The target was an archaeal RNA-binding protein of the Lsm family.

Target sequence: MSGVASSSFFRDLTALVGKKVKVNLEGGRAYTGRLKSYETGTLSLCLTDAEDERGNTYSRVFIRGDKIVDFFQLEEGMNLRELYMEISRVFPHGDVEFLEDNNVILVLKKVKVTEKGVEGEGPIARRVKEIYDRFMAEKGAATS

Starting minibinder sequence: SAPISEEEYERQRKEAHALFMEFNDAAIAFKRGELSKEEFEAAYEELAKRMREVGPGMAQYVIWMDEEYEWYLKQRQ

This is the structural model for those sequences.
Amino acid sequence: MSGVASSSFFRDLTALVGKKVKVNLEGGRAYTGRLKSYETGTLSLCLTDAEDERGNTYSRVFIRGDKIVDFFQLEEGMNLRELYMEISRVFPHGDVEFLEDNNVILVLKKVKVTEKGVEGEGPIARRVKEIYDRFMAEKGAATS
Amino acid sequence: SAPISEEEYERQRKEAHALFMEFNDAAIAFKRGELSKEEFEAAYEELAKRMREVGPGMAQYVIWMDEEYEWYLKQRQ
Repeated sequence: MSGVASSSFFRDLTALVGKKVKVNLEGGRAYTGRLKSYETGTLSLCLTDAEDERGNTYSRVFIRGDKIVDFFQLEEGMNLRELYMEISRVFPHGDVEFLEDNNVILVLKKVKVTEKGVEGEGPIARRVKEIYDRFMAEKGAATS
Repeated sequence: SAPISEEEYERQRKEAHALFMEFNDAAIAFKRGELSKEEFEAAYEELAKRMREVGPGMAQYVIWMDEEYEWYLKQRQ
């Protein structure tokens, strides 16, 4: 029980290092930030680029393990692959390009879609923006 | 009916796309005042004709070009 279960738990925790997390503390205090490191004995955490529930920011914060209620990984940035698939249902194969390394979608090499929105003018751009807006509304509803 | 091969479809799609980009370049030049209305109309007519000649499966490109053409004409009125 001890070694195997503990190893699995800490293997999962180690996989969170570098990821954005939210940490809830006793008394309603909370932080978001990147998990920098943890201490196995106490489950104390070090976060970088942290922000507390009042909006104050910190380059680094250390949180005592015995004060933590829970913590979890936050989603980071928009997943454009699903959006790419939705746009590809409307436009012929080959006219929609997903540049995964840049997280950019190009439609007819004319309309550019990024995490920030849809760039371009005219009827094609408007049509792409309608797809984008519907997709964002559906994703917002699904995450609520 | 007898569909064209994937290779031939892709060749036609690439040709249609290139014509669309030529049209887009002309439309932008027109909006900037670098082409007259008459020059833009002539370019559109030639490119639309060539687009229709690419292949029957490219009708959607003709529709897109026509819609964009009408939109760009309104931008300078």

All structures and effects described here came from comparing computational predictions, and none was measured.

The first step changed H to F at position 17, N to E at position 24 and E to Y at position 68 of the binder, which was predicted to weaken binding. In the starting design, which served as the reference, H17 lay against target K109 and N24 hydrogen-bonded to target K110. Binder E68 formed a salt bridge with that same lysine and a hydrogen bond to the backbone of target I124. The variant could not be placed reliably, so the loss of these polar contacts was only a plausible cause.

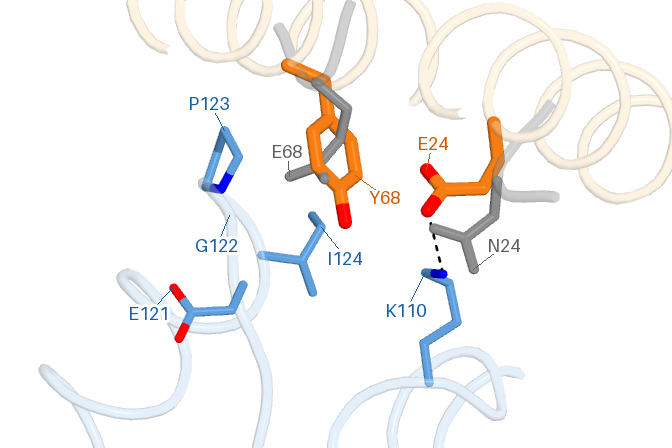
E to Y at position 68 and N to E at position 24, with old side chains gray, new ones orange, and target K110 and E121 to I124 blue. Dashes in these pictures mark polar contacts in a single prediction; the description keeps to bonds found in a majority of the models.

Under F to G at position 20 and E to M at position 68, the computed affinity moved sharply downward. Binder F20, in the first helix, had rested on target K110 and I124. Glycine offers no such surface and tends to loosen helices, while methionine lacks the charge of glutamate. Either could have contributed, as no dependable binding geometry emerged.

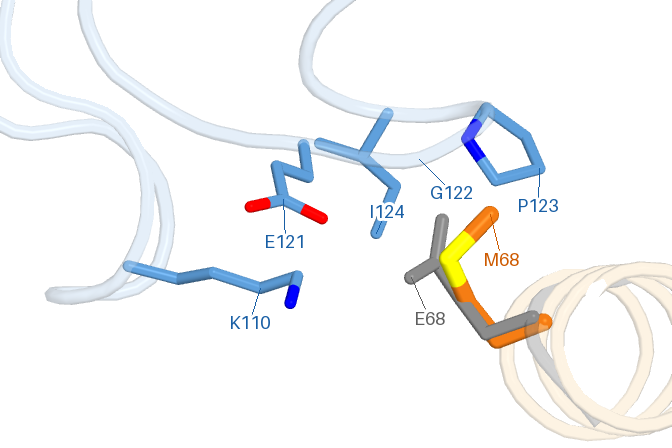
E to M at position 68, overlaid on the reference pose near target K110, P123 and I124.

With Y to N at position 9, F to L at position 20 and E to I at position 67, the modelled binder held the target less firmly. Binder Y9 had only grazed target P92, whereas E67, in the third helix, had touched target P123 and paired with R127. Isoleucine cannot form that salt bridge, a possible explanation, although the variant's placement was uncertain.

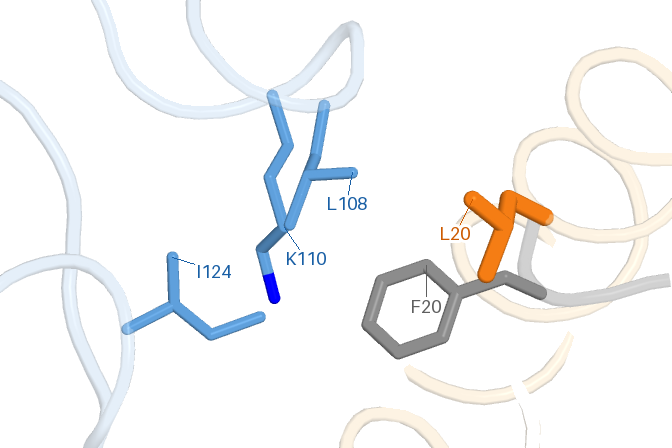
F to L at position 20, beside target L108, K110 and I124.

Predicted affinity after M to F at position 21, N to T at position 24 and E to K at position 68 was greatly reduced. No reliable complex was obtained. Binder M21 had scarcely reached the target, but N24 and E68 had both engaged target K110, and a lysine at position 68 may have turned attraction into repulsion. The starting design remained the reference.

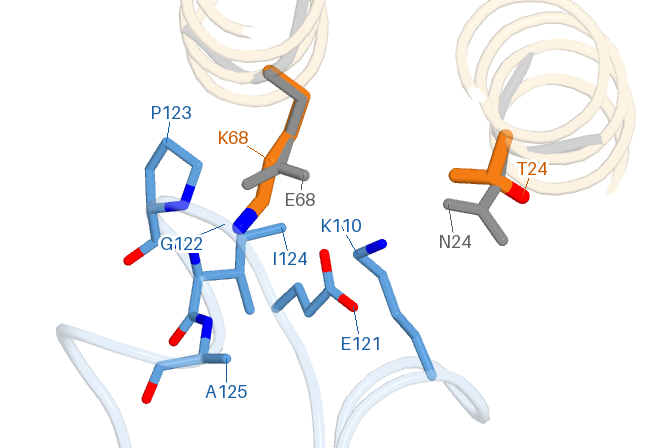
E to K at position 68 and N to T at position 24, overlaid on the reference pose near target K110 and I124.

When H to S at position 17 and F to L at position 20 were introduced, predicted recognition of the target improved. Binder H17 had leaned on target K109, whereas the smaller serine hydrogen-bonded to target D95. Leucine met target L108 in place of the phenylalanine's partners, K110 and I124. Elsewhere, binder M21 gained contact with target K109, and binder Y61 shifted from target L108 to P92. The smaller side chains may have let the first helix settle more favorably, and both were carried into the new reference.

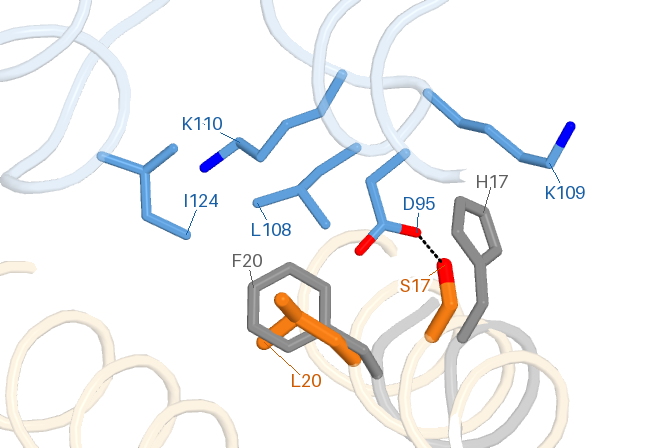
H to S at position 17 and F to L at position 20, with target D95, L108, K109, K110 and I124.

Under M to L at position 51 and W to F at position 64, predicted binding was essentially unaffected. Position 51, in the second helix, made no lasting target contact with either side chain. Phenylalanine at position 64 covered the same target residues as tryptophan, F91, P92, L108 and I124, suggesting that a smaller aromatic ring sufficed for this hydrophobic patch. Neither substitution was retained.

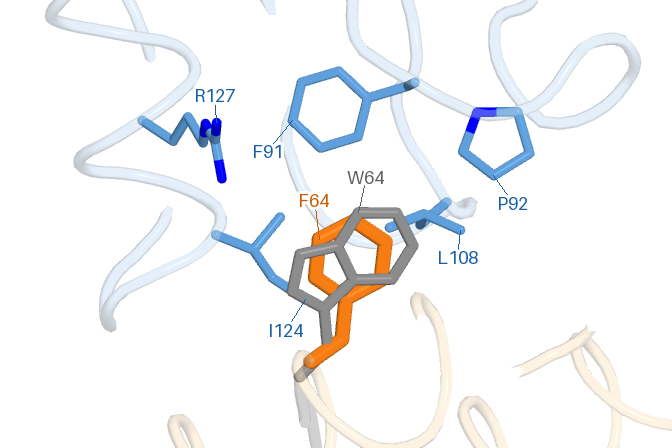
W to F at position 64, among target F91, P92, L108 and I124.

Changing R to K at position 13 and Y to F at position 72 was predicted to weaken binding severely. Binder R13 had lain along target P92 and G94 and formed a salt bridge with D95, while binder Y72 hydrogen-bonded to target E121. Lysine keeps the charge without the broad guanidinium group, and phenylalanine lacks the hydroxyl. The variant had no trustworthy placement, and the contacts did not explain so large an effect from such conservative substitutions.

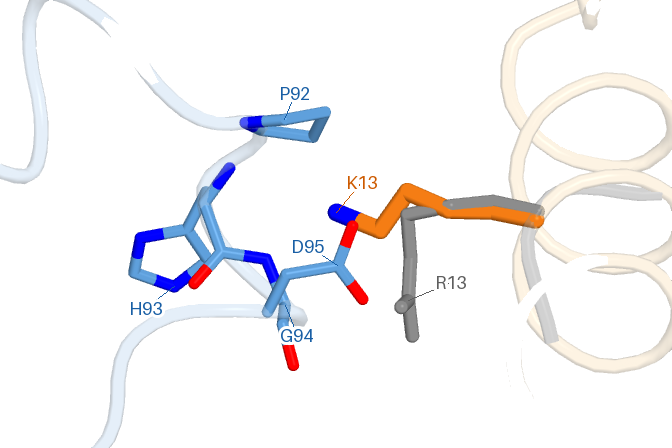
R to K at position 13, overlaid on the reference pose beside target P92 to D95.

Under E to V at position 68 and W to H at position 71, the expected affinity fell steeply. Both original residues had rested on the target segment from E121 to I124, where a loop enters a helix. Valine cannot make the glutamate's hydrogen bond, and histidine offers less surface than tryptophan, which may explain why no clear binding mode was found.

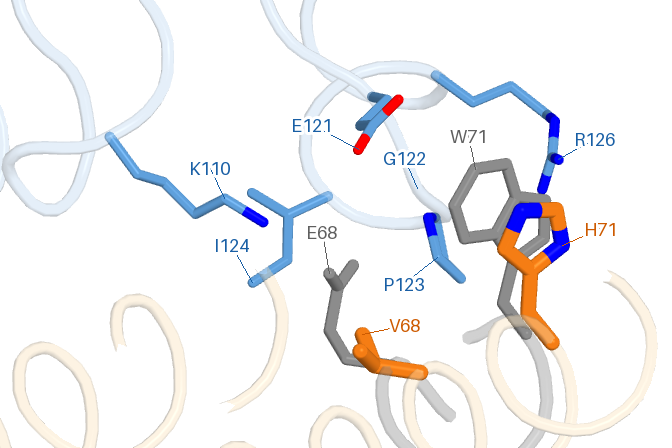
E to V at position 68 and W to H at position 71, overlaid on the reference pose near target K110 and E121 to I124.

With R to E at position 13, M to Q at position 21 and E to G at position 68, the binder was predicted to hold the target far less firmly. Its orientation was unresolved. The substitutions reversed the charge facing target D95, made the side chain against target K109 polar, and removed the carboxylate serving target K110 and I124, so several parts of the interface probably suffered together.

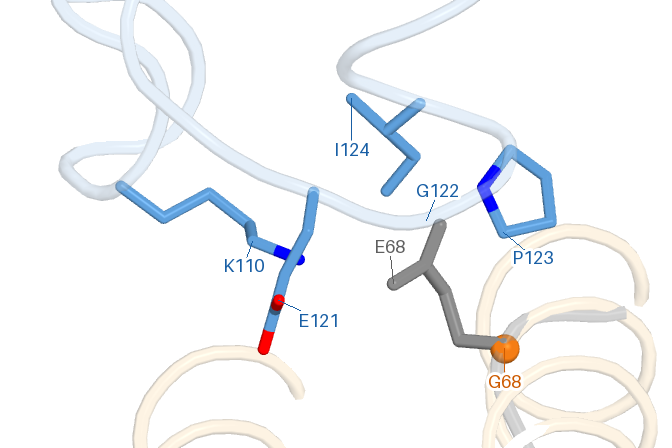
E to G at position 68, overlaid on the reference pose near target K110, P123 and I124.

Computed affinity after M to I at position 21, F to L at position 40 and Q to M at position 60 was improved, and all three entered the reference. Binder I21 reached target L108 as well as K109, whereas positions 40 and 60 had no persistent target contact before or after. Binder L20 gained target I124 as binder W64 lost it, and the salt bridge to target K110 passed from binder E68 to D25. Better hydrophobic packing along the first helix was a reasonable interpretation, though indirect effects of the other two substitutions could not be excluded.

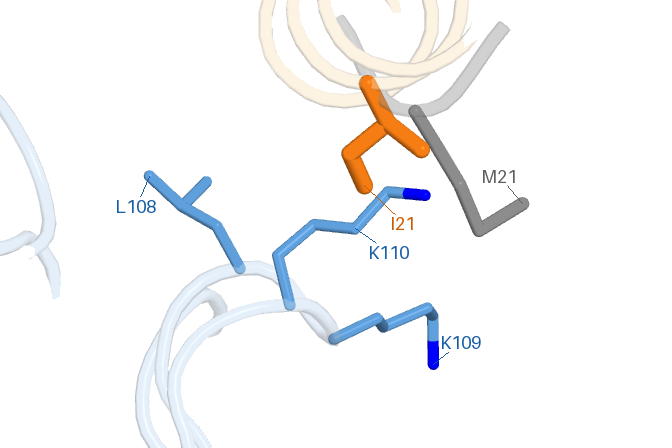
M to I at position 21, beside target L108, K109 and K110.

When R to P at position 13, E to L at position 67 and Y to F at position 72 were made, modelled recognition deteriorated. Proline touched target H93 but gave up the salt bridge to D95. Leucine stayed on target P123 without pairing with R127, and phenylalanine lay against target E121 and G122 without the tyrosine's backbone hydrogen bond. Nonpolar contact apparently did not repay these polar losses, and proline may also have strained the first helix.

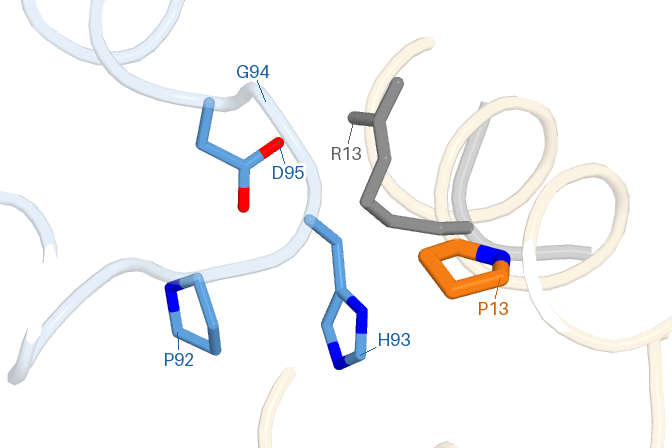
R to P at position 13, beside target P92, H93, G94 and D95.

Under L to F at position 20, W to I at position 64 and W to Y at position 71, predicted binding was much worse, with no well-defined complex. Binder W64 had covered target F91 and P92, and binder W71 had spanned target E121 to P123. Shrinking both while restoring bulk at position 20, next to target L108 and I124, may have spoiled the fit.

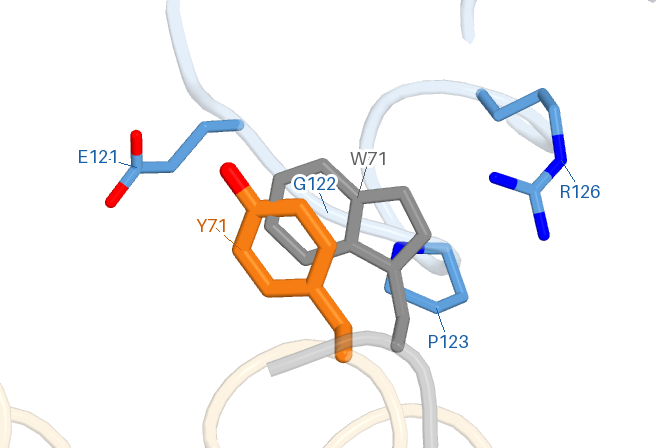
W to Y at position 71, near target E121, G122, P123 and R126.

Substituting E to A at position 70 and Y to W at position 72 left computed binding about as it was. Position 70 had no regular partner on the target in either form. At position 72, a hydrogen bond to the backbone of target E121 gave way to packing against that residue, seemingly an even exchange. The reference was kept.

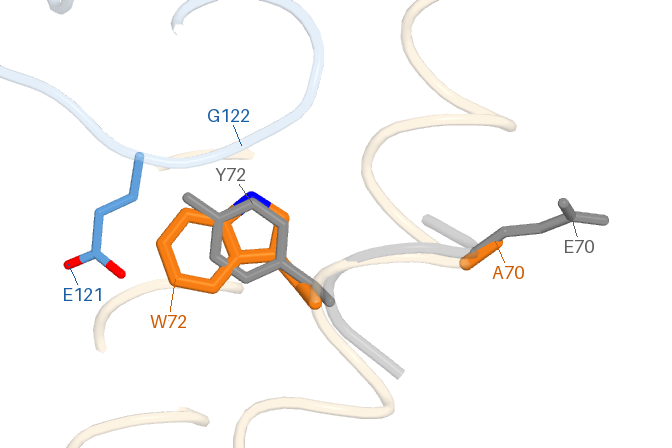
Y to W at position 72 and E to A at position 70, with target E121 and G122.

Under N to L at position 24 and Y to W at position 72, the predicted affinity moved upward, and both substitutions joined the reference. Leucine, like the asparagine before it, lay against target K110, and may have better suited the lysine's aliphatic stem. Tryptophan again rested on target E121. Binder W64 regained target I124 from binder L20, and binder E68 added contact with target G122. The preceding neutral result pointed toward leucine as the cause, although it was not tested alone.

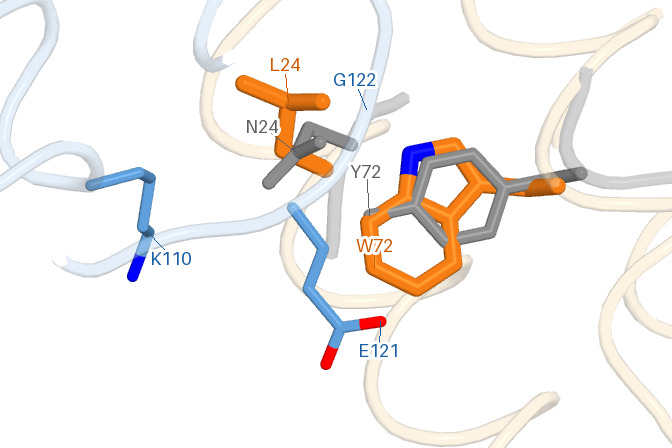
Y to W at position 72 and N to L at position 24, with target K110, E121 and G122.

With R to H at position 13 and K to Y at position 31, the modelled binder held the target less tightly. Histidine still touched target P92, but offered D95 a hydrogen bond in place of a salt bridge. Binder K31 had paired with target E121, whereas tyrosine found no stable contact. Both acidic target residues thus lost a positive partner, which probably accounted for the decline.

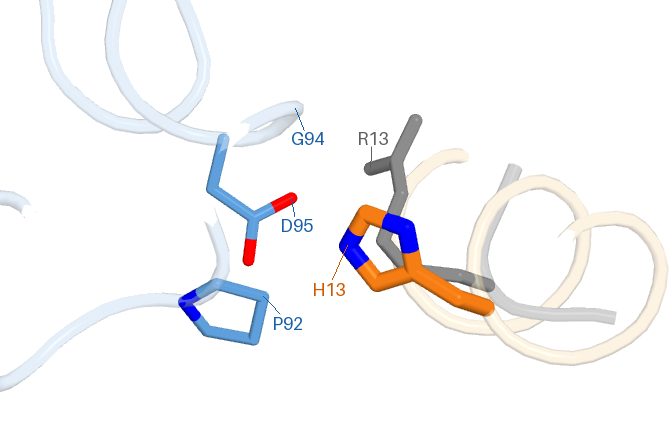
R to H at position 13, beside target P92, G94 and D95.

Expected affinity after S to N at position 17, D to Y at position 25 and E to H at position 68 was greatly reduced. The original side chains had made polar bonds to target D95, K110 and the I124 backbone, respectively. The variant could not be positioned with confidence, but the removal of both carboxylates was a likely contributor.

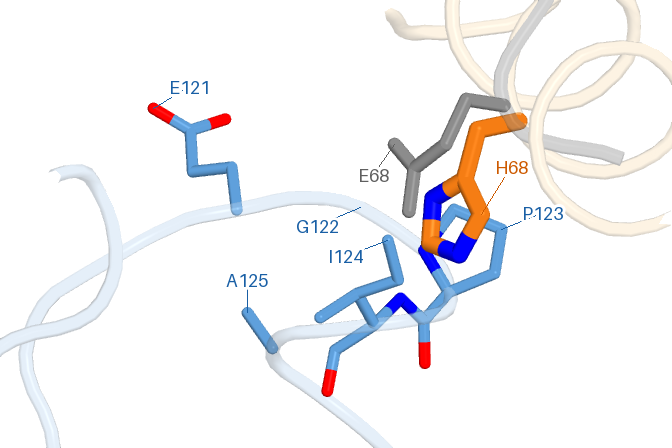
E to H at position 68, overlaid on the reference pose near target E121 to A125.

When R to V at position 13 and S to Q at position 17 were introduced, recognition was predicted to deteriorate. Valine merely brushed target P92 and H93, losing the arginine's packing and salt bridge. Glutamine preserved a hydrogen bond to target D95 and added one to the backbone of G94, which apparently did not compensate.

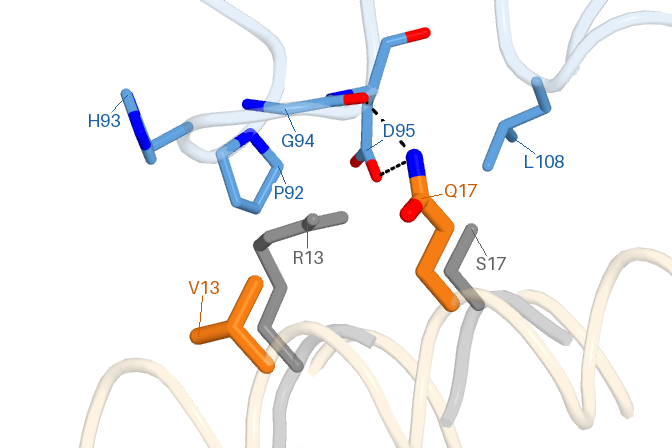
R to V at position 13 and S to Q at position 17, with target P92 to D95 and L108.

Under R to H at position 13, E to M at position 68 and W to Q at position 72, computed binding was far worse, and no convincing arrangement was found. The salt bridge to target D95, the hydrogen bond to target I124 and the aromatic packing on target E121 were presumably all compromised.

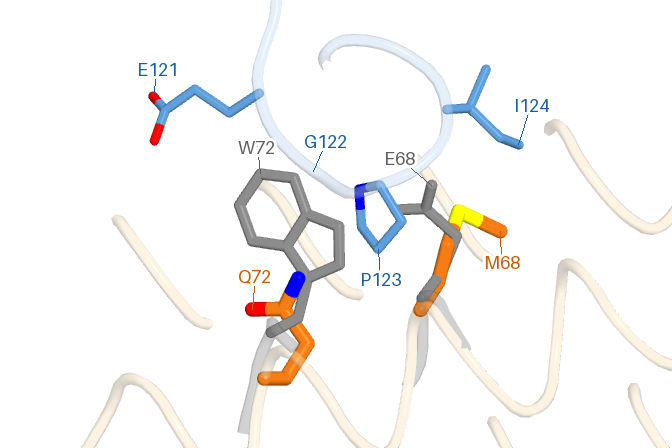
E to M at position 68 and W to Q at position 72, overlaid on the reference pose near target E121 to I124.

The best design overall carried the new residues S17, L20, I21, L24, L40, M60 and W72. It was predicted to bind far better than the starting design, through a confidently modelled interface.

Final sequence: SAPISEEEYERQRKEASALLIEFLDAAIAFKRGELSKEELEAAYEELAKRMREVGPGMAMYVIWMDEEYEWWLKQRQ

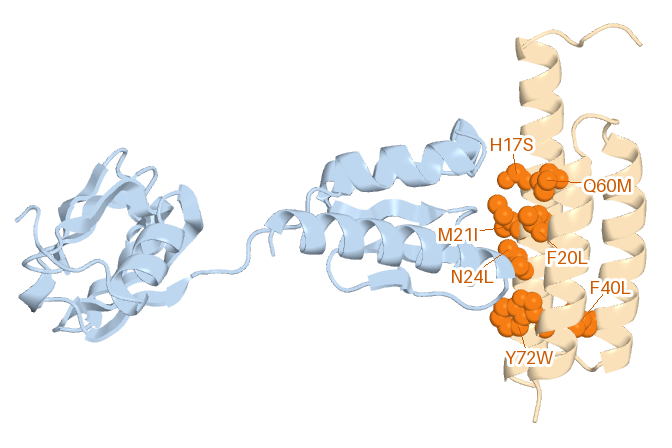
The whole final complex, with the target pale blue, the binder pale orange and the side chains that differ from the start as orange spheres.

Taken together, the predictions favored a hydrophobic center flanked by polar anchors, carried on the binder's first and third helices. Aliphatic residues at binder positions 20, 21 and 24 suited target L108 to K110. Aromatic residues at positions 61 and 64 covered the region around target P92, with phenylalanine tolerated at 64, and those at 71 and 72 lay along the target loop at E121. Binder R13, S17 and Y61 engaged target D95, while binder D25, K31 and E67 complemented the charges of target K110, E121 and R127.

The predictions most consistently favored keeping arginine at position 13 and glutamate at position 68, whose hydrogen bond to the target I124 backbone persisted even after its salt bridge was lost. Every variant replacing either fared worse, although always alongside other substitutions. The predictions also disfavored combinations that removed the outer charge pairs or shrank W71, whereas the gains came with modest reshaping that left R13 and E68 in place.